# Mutational analysis of a minibinder against an acetyltransferase

Target acetyltransferase: MSFQILNYHGTAEEDLEITSLLARVFVGEGYTEKSSAEKIFALAELQKRGEIMLARSPTGKLLGMVIFVLPTSPARQVAEEDEAEIHLLAVYPEARGQGVASRLIMACERRAVSSGYSKMVLSTQPTMTEAHRVYEQLGYRRNPIRDWSSKKGTDGNSKIYFVYEKRL

Starting minibinder: NEAEDIETPEEAEEWLEDQLGRLYETFLRLKDQIYETSDSEKEAKELIEILFDAYMARAESLIDQFESMMEALEENQ

Modelled complex:
């Protein structure tokens, strides 16, 4: 249960740890094709999205991460001018059930409130049902009107994204 | 070891060596973690390939930063 939420410091080690975590969660659990992972998880692309927050154990082990995204970000998906977004929430399977995802989300909410935003939004794949439960437990609600589809990926298929939102 | 404190070519070289060494050690640790937590050899190989490509890209980025430091240091001489 002991862990800290920390800001990304930009070290080469952190970059590699982040890549390993994202690959394990998104590629290893079937949400992202391996062929897409190199481009999607490139650190330059992740940094363009927004502020990276990390969850670490007392011994420094990376447990999870999230990216806090402003509506002015070039990576913005659905956020309007008074909203912020959550991207790439990931927790290692062996660290789940300990409140890591919840505290990462709450850190994003605190940042959004302190920056003057009134709502948090996020896009999630329909199959990420464990994440859906975490969002719902934290007061997020589906807004199907805002659902969207991505452009075709390297596998030739578009992906559908469910939108969840919470007034802060 | 921080980049903003570098004032000589020797300091830049030491910085690069330190950064590449720590990156390689981290790569090895994460590769071991993949082997320990993967359900199959196929999954492990898939994740390790992603990790290795990321390791190479980051190492190249560090070398690029080093080259930029050396250019800046030469301009001040």

All structures and binding outcomes are predictions from modeled interfaces, not measurements.

## Mutant 1

The L23V/T26E/R29S/E43Q variant is predicted to bind more weakly than the starting binder, which remains the working design. Binder L23 and T26 originally pack against target A12, E13 and L16, while binder R29 forms a salt bridge with target E17. The mutant docks differently, with no mutated residue in steady contact. Removing a positive charge and adding a negative one plausibly suits this acidic patch poorly.

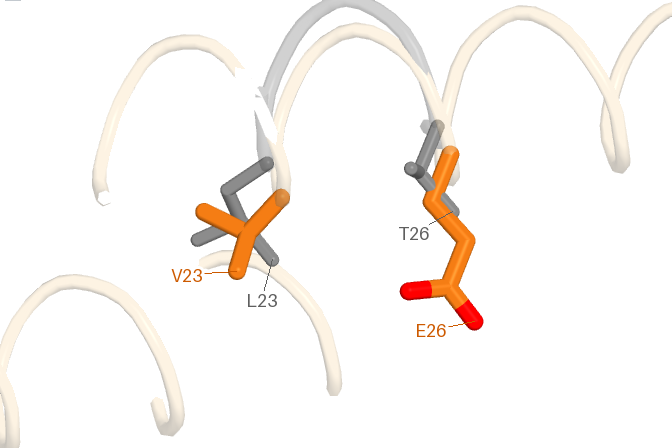
L23V and T26E, with the previous binder overlaid on the new pose; old side chains are gray, new ones orange, and target residues (none close enough here) blue. Each close-up shows one of several predicted models, with close polar atoms joined by dashes; a bond that most other predictions lack is treated as absent in the text.

## Mutant 2

R22K/L23V/Q33I appears strongly detrimental to predicted binding. Binder K22 still rests against target E13 but lacks the salt bridge that arginine makes. V23 keeps its contacts with target A12 and L16, I33 gives up a marginal approach to target Y92 and E94, and binder L62 leaves target A12. The lost ion pair may contribute, although no mutation is isolated.

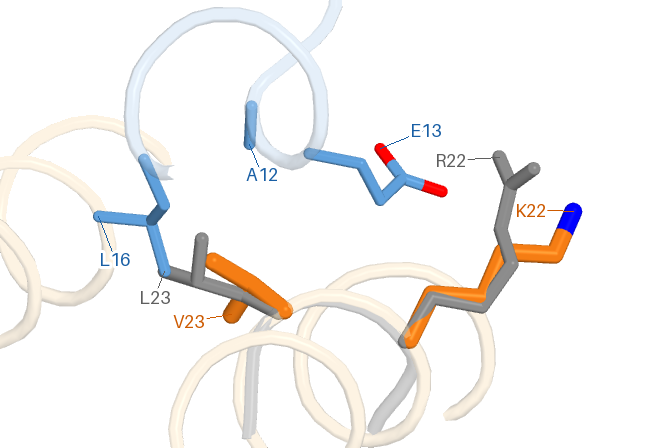
L23V and R22K with target A12, E13 and L16.

## Mutant 3

Following Q19F/T26L/L30W, the target is expected to be bound far worse than by the working design. No reliable binding mode emerges. Beforehand, binder Q19 grazes target A12, and binder T26 and L30 cover target E13, L16, E17 and S20. Larger side chains may not fit between these closely apposed helices.

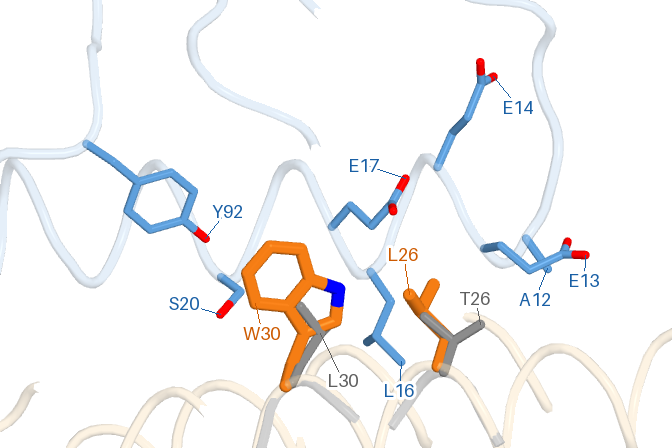
L30W and T26L overlaid on the earlier pose, with target E13, L16, E17 and S20.

## Mutant 4

For F27I/I34L/I50L/L62A, the predicted binding outlook is negative. Binder L50 exchanges target A23 for A37, and the shortened A62 no longer reaches target A12. There are also gains: binder L34 and T37 engage target R24, and binder L47 meets target G28. These apparently fail to offset the altered packing, so new contacts need not mean a better design.

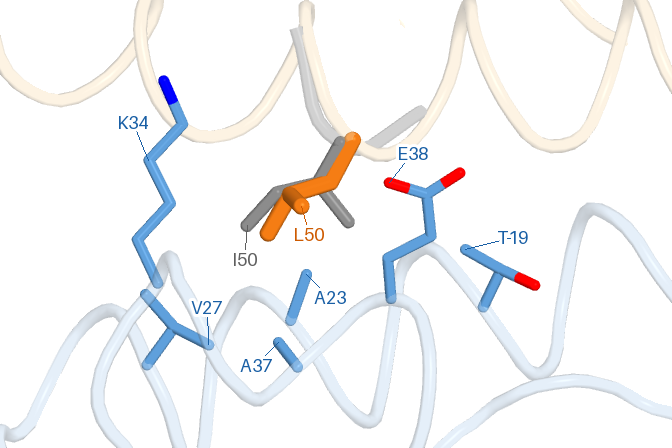
I50L with target A23, V27, K34 and A37.

## Mutant 5

In the F27Y/L47W/R58E variant, modeled recognition of the target is much poorer. Binder Y27 remains marginal, and W47 retains target A23, R24 and V27 while adding G28. R58E replaces a salt bridge to target D15 with two neighboring negative charges. That repulsion is a plausible cost, as is the loss of packing between binder E46 and E49 and target K34.

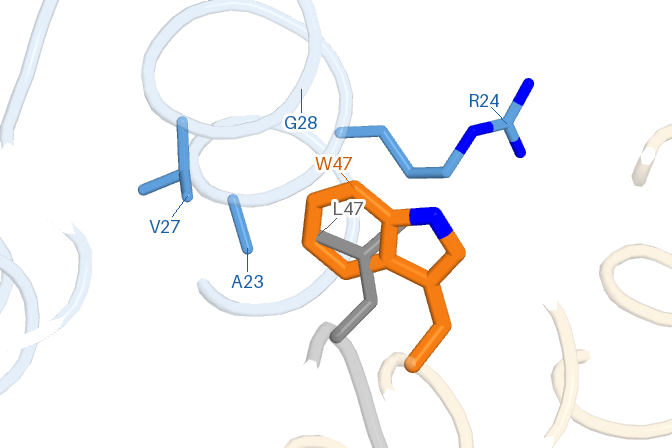
L47W with target A23, R24, V27 and G28.

## Mutant 6

When T26K/Y55M/L62E is introduced, the predicted complex is much weaker. The binder cannot be placed with confidence. In the working design, T26 and Y55 both lie against target L16, and L62 covers target A12. Bringing charged groups to these nonpolar contacts probably carries a desolvation penalty.

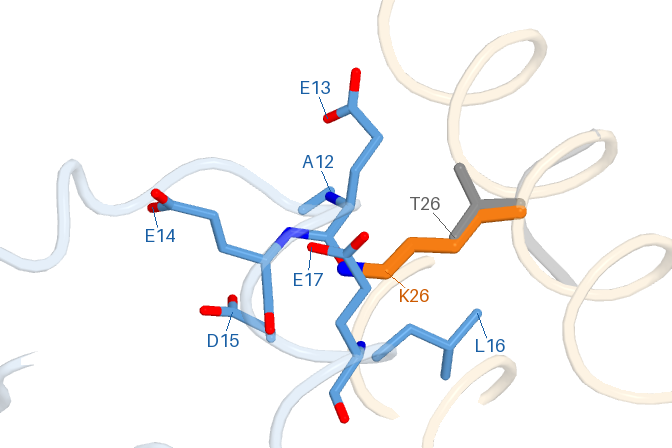
T26K overlaid on the earlier pose, with target E13, L16 and E17.

## Mutant 7

The L30M/E43T/E46A/Y55W variant is predicted to bind about as well as the working design and is not carried forward. Binder M30 loses target L16 and binder A46 loses target V27, while W55 stays on target L16 and T43 makes no steady contact. New packing elsewhere, against target R24, L43 and Y92, may compensate.

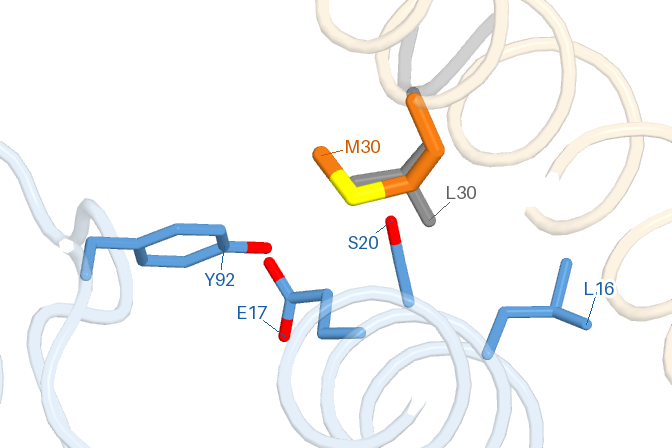
L30M with target L16, E17, S20 and Y92.

## Mutant 8

The binder mutations E17K/R58N/I63V appear beneficial to predicted binding, and this mutant becomes the working design. Binder N58 keeps the contact with target A12 but gives up both packing and a salt bridge with target D15, showing that this ion pair is dispensable in the model. Binder positions 17 and 63 have no steady target contact before or after. The contacts do not explain the gain.

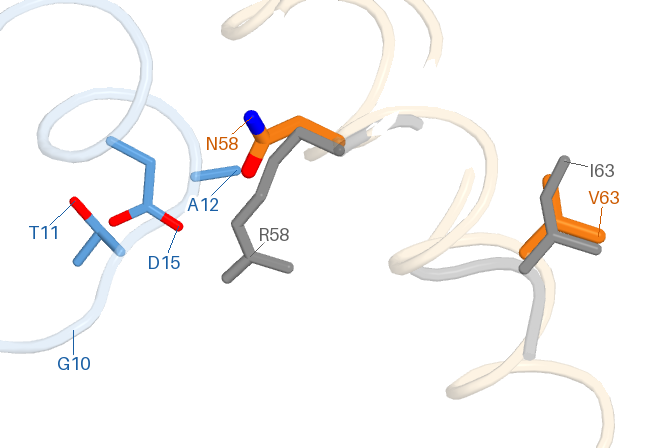
R58N and I63V with target G10, T11, A12 and D15.

## Mutant 9

Following Q33L/T37D/Y55M/N58M, binding is expected to fall sharply. The model finds no dependable pose. In the working design, T37 packs against and hydrogen-bonds to target R24, Q33 brushes target Y92 and E94, and Y55 and N58 meet target L16 and A12, respectively. Aspartate could in principle pair with arginine, but does not rescue this combination. Y55M also occurs in mutant 6, which casts suspicion on removing the aromatic ring without proving it responsible.

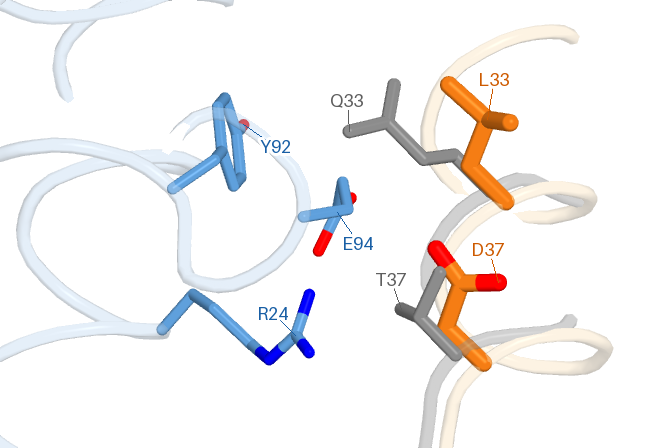
T37D and Q33L overlaid on the earlier pose, with target R24, Y92 and E94.

## Mutant 10

For T26D/L30F/I34L/E43K, the computed binding outlook is strongly negative. No trustworthy docking arrangement results. Binder I34 and E43 are peripheral beforehand, so the more central changes are the likelier causes. T26D would put a carboxylate beside target E13, and L30F a rigid ring where leucine fits against target L16, E17 and S20.

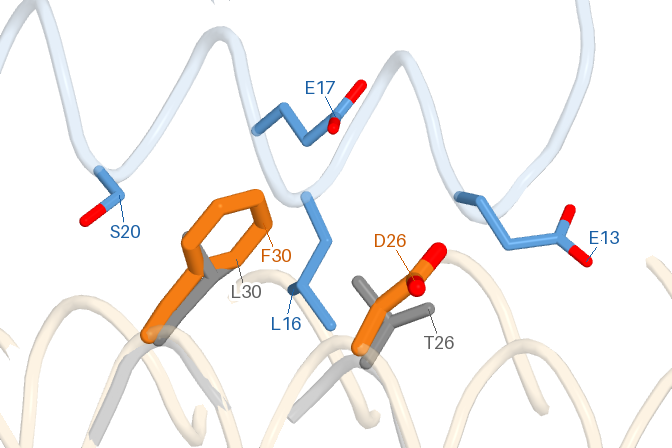
L30F and T26D overlaid on the earlier pose, with target E13, L16, E17 and S20.

## Mutant 11

In the E43Q/E49D/N58L variant, predicted recognition is far poorer. The binder adopts another pose, in which none of these positions holds a steady contact. Binder E49 previously forms a salt bridge with target K34, and aspartate, one methylene shorter, may be unable to maintain it. The rearrangement obscures the separate effect of each mutation.

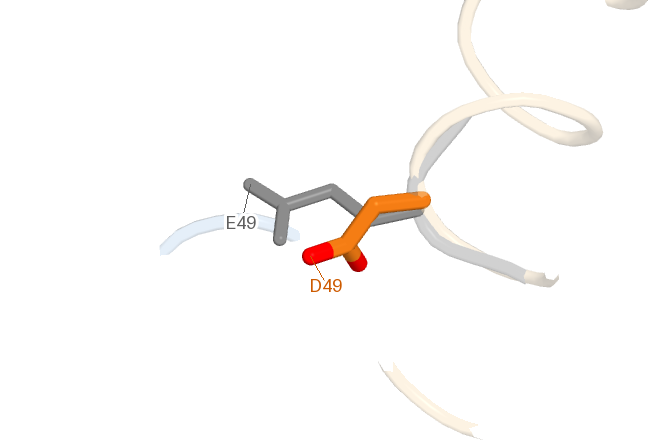
E49D, with the previous binder overlaid on the new pose and no target residue near enough to draw.

## Mutant 12

When F27W/I34V/L47K/Y55F is introduced, the modeled complex is far weaker. Its geometry is too uncertain to interpret. Binder L47 normally sits against target A23, R24 and V27, where lysine would bring a positive charge to nonpolar surface beside an arginine. The changes at binder positions 27 and 55, near target L16, and 34, near target S20, may add to the damage.

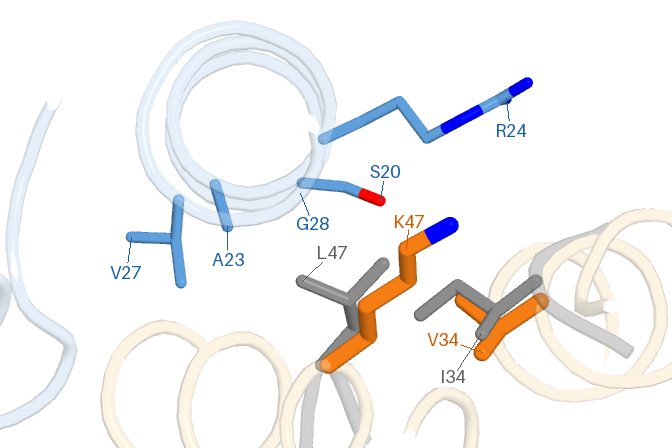
L47K and I34V overlaid on the earlier pose, with target S20, A23, R24 and V27.

## Mutant 13

The T37W/E43H/I50F variant is predicted to be a weaker binder than the working design. Binder position 37 loses its hydrogen bond to target R24, and position 50 its packing against target A23, V27 and K34. The pose shifts, also separating binder T26, E46 and L47 from target L16, K34 and A23, respectively. The added aromatic bulk may push the helices out of register.

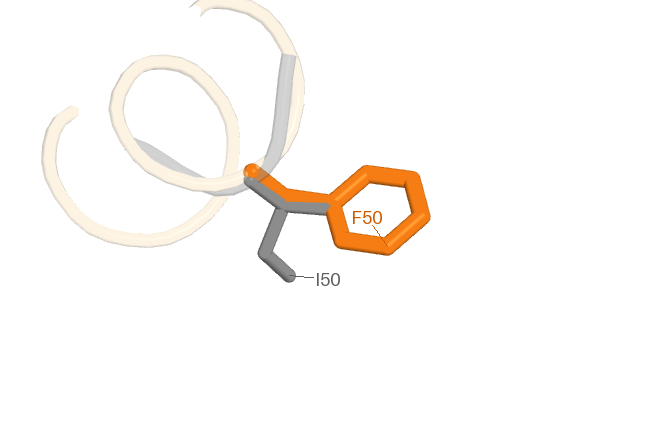
I50F, with the previous binder overlaid on the new pose and no target residue near enough to draw.

## Mutant 14

L30Y/L51E/L62F appears severely detrimental to computed binding. The mutant has no well-defined position on the target. All three binder leucines previously supply nonpolar packing, L30 and L51 against target L16, and L62 against target A12. Burying glutamate at position 51 is probably costly, and tyrosine at position 30 echoes the aromatic substitutions in mutants 3 and 10.

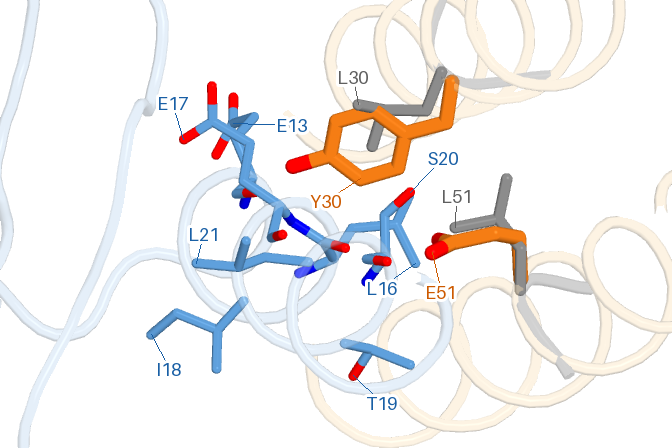
L30Y and L51E overlaid on the earlier pose, with target L16, E17, T19 and S20.

## Mutant 15

Following D32E/N58L/M69A/N76G, the target is expected to be bound better, and this mutant becomes the working design. Binder L58 packs against target D15 and L16 in place of A12, and binder L51 gains target S20. The other mutated positions make no steady target contact. Extending the nonpolar cover over target L16 is a reasonable explanation, but N58L is not isolated, and mutant 11 shows that it does not guarantee improvement.

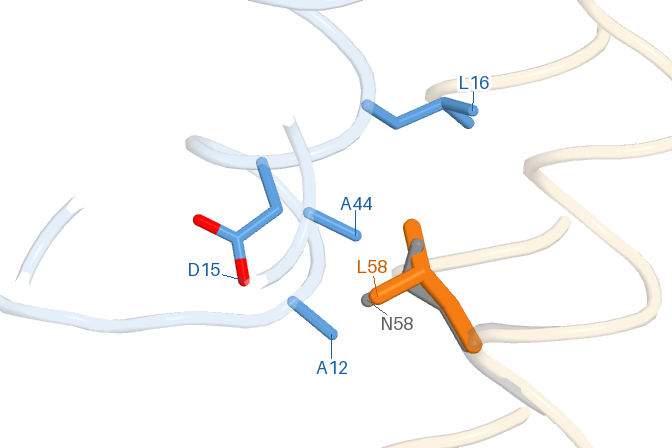
N58L with target A12, D15, L16 and A44.

## Mutant 16

For T37D/E43F/I50D, the predicted binding outlook is very poor. The binder docks differently, losing the hydrogen bond from position 37 to target R24 and the packing of position 50 against target A23, V27 and K34. F43 finds no steady partner. A short, charged aspartate is probably ill suited to the nonpolar surface that binder I50 covers.

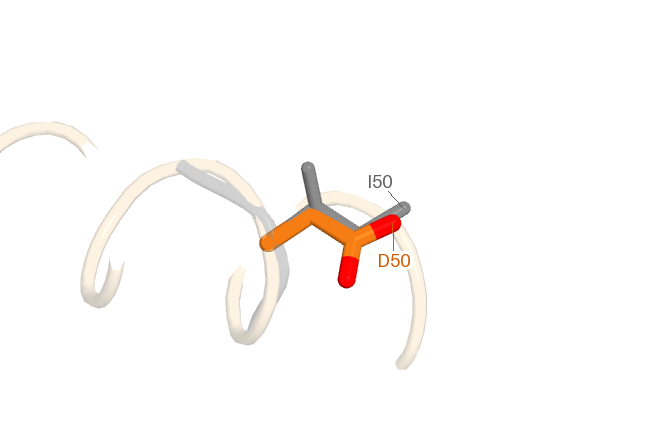
I50D, with the previous binder overlaid on the new pose and no target residue near enough to draw.

## Mutant 17

In the E43R/E46Q/L58F variant, predicted recognition is essentially unchanged, and the working design is retained. Binder R43 hydrogen-bonds to the target backbone at R24 and V27, and binder Q46 does so at target G28 and Y31. F58 preserves the contacts with target D15 and L16. The gains may be canceled by repulsion between binder R43 and target R24, and by packing lost at binder T26, I50 and L51.

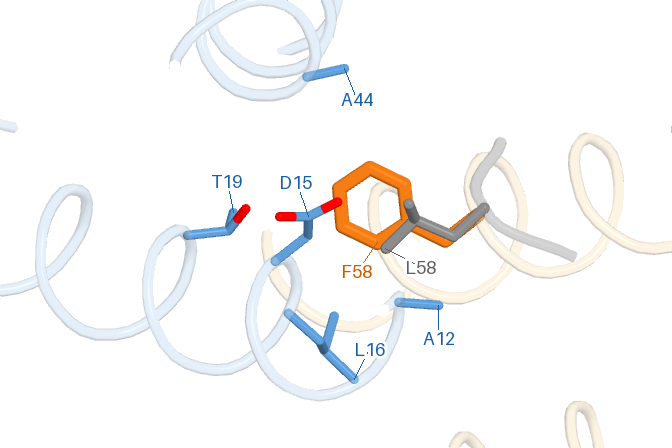
L58F with target A12, D15, L16 and T19.

## Final design and interface preferences

The best design is mutant 15, which carries the binder mutations E17K, D32E, R58L (by way of R58N), I63V, M69A and N76G. It is predicted to bind better than the starting binder, and its interface is modeled with confidence.

Final sequence: NEAEDIETPEEAEEWLKDQLGRLYETFLRLKEQIYETSDSEKEAKELIEILFDAYMALAESLVDQFESAMEALEEGQ

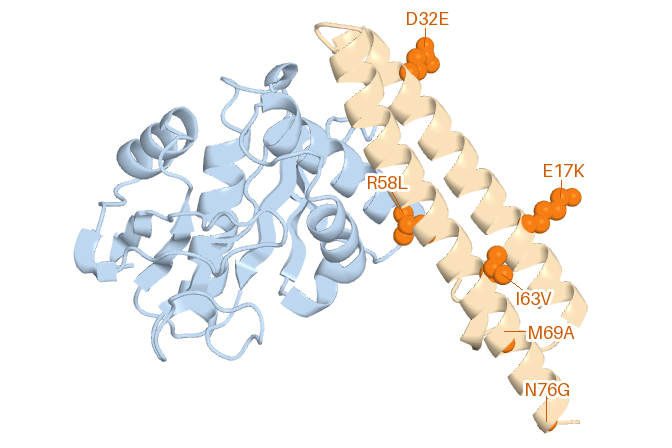
The final complex, with the target pale blue, the binder pale orange and side chains that differ from the start as orange spheres.

The predictions favor two binder helices that present a nonpolar core flanked by polar contacts, although every preference is inferred from mutations made in groups. Binder L23, T26, L30, L51, Y55, L58 and L62 surround target A12 and L16, binder A54 meets target T19, and binder L47 and I50 cover target A23 and V27. Medium aliphatic side chains suit most of this core, with small residues at 26 and 54 and an aromatic at 55. Leucine occupies 58 in the best design, and phenylalanine appears tolerated there.

At the edges, the models favor binder R22 and R29 opposite target E13 and E17, binder E49 opposite target K34, and neutral hydrogen-bonding residues, binder Q33 and T37, opposite target Y92 and R24. They disfavor aromatic residues at binder position 30, replacement of I50, shortening of the edge salt-bridging side chains, an acid facing target D15, and charges at binder positions 26, 47, 51 and 62.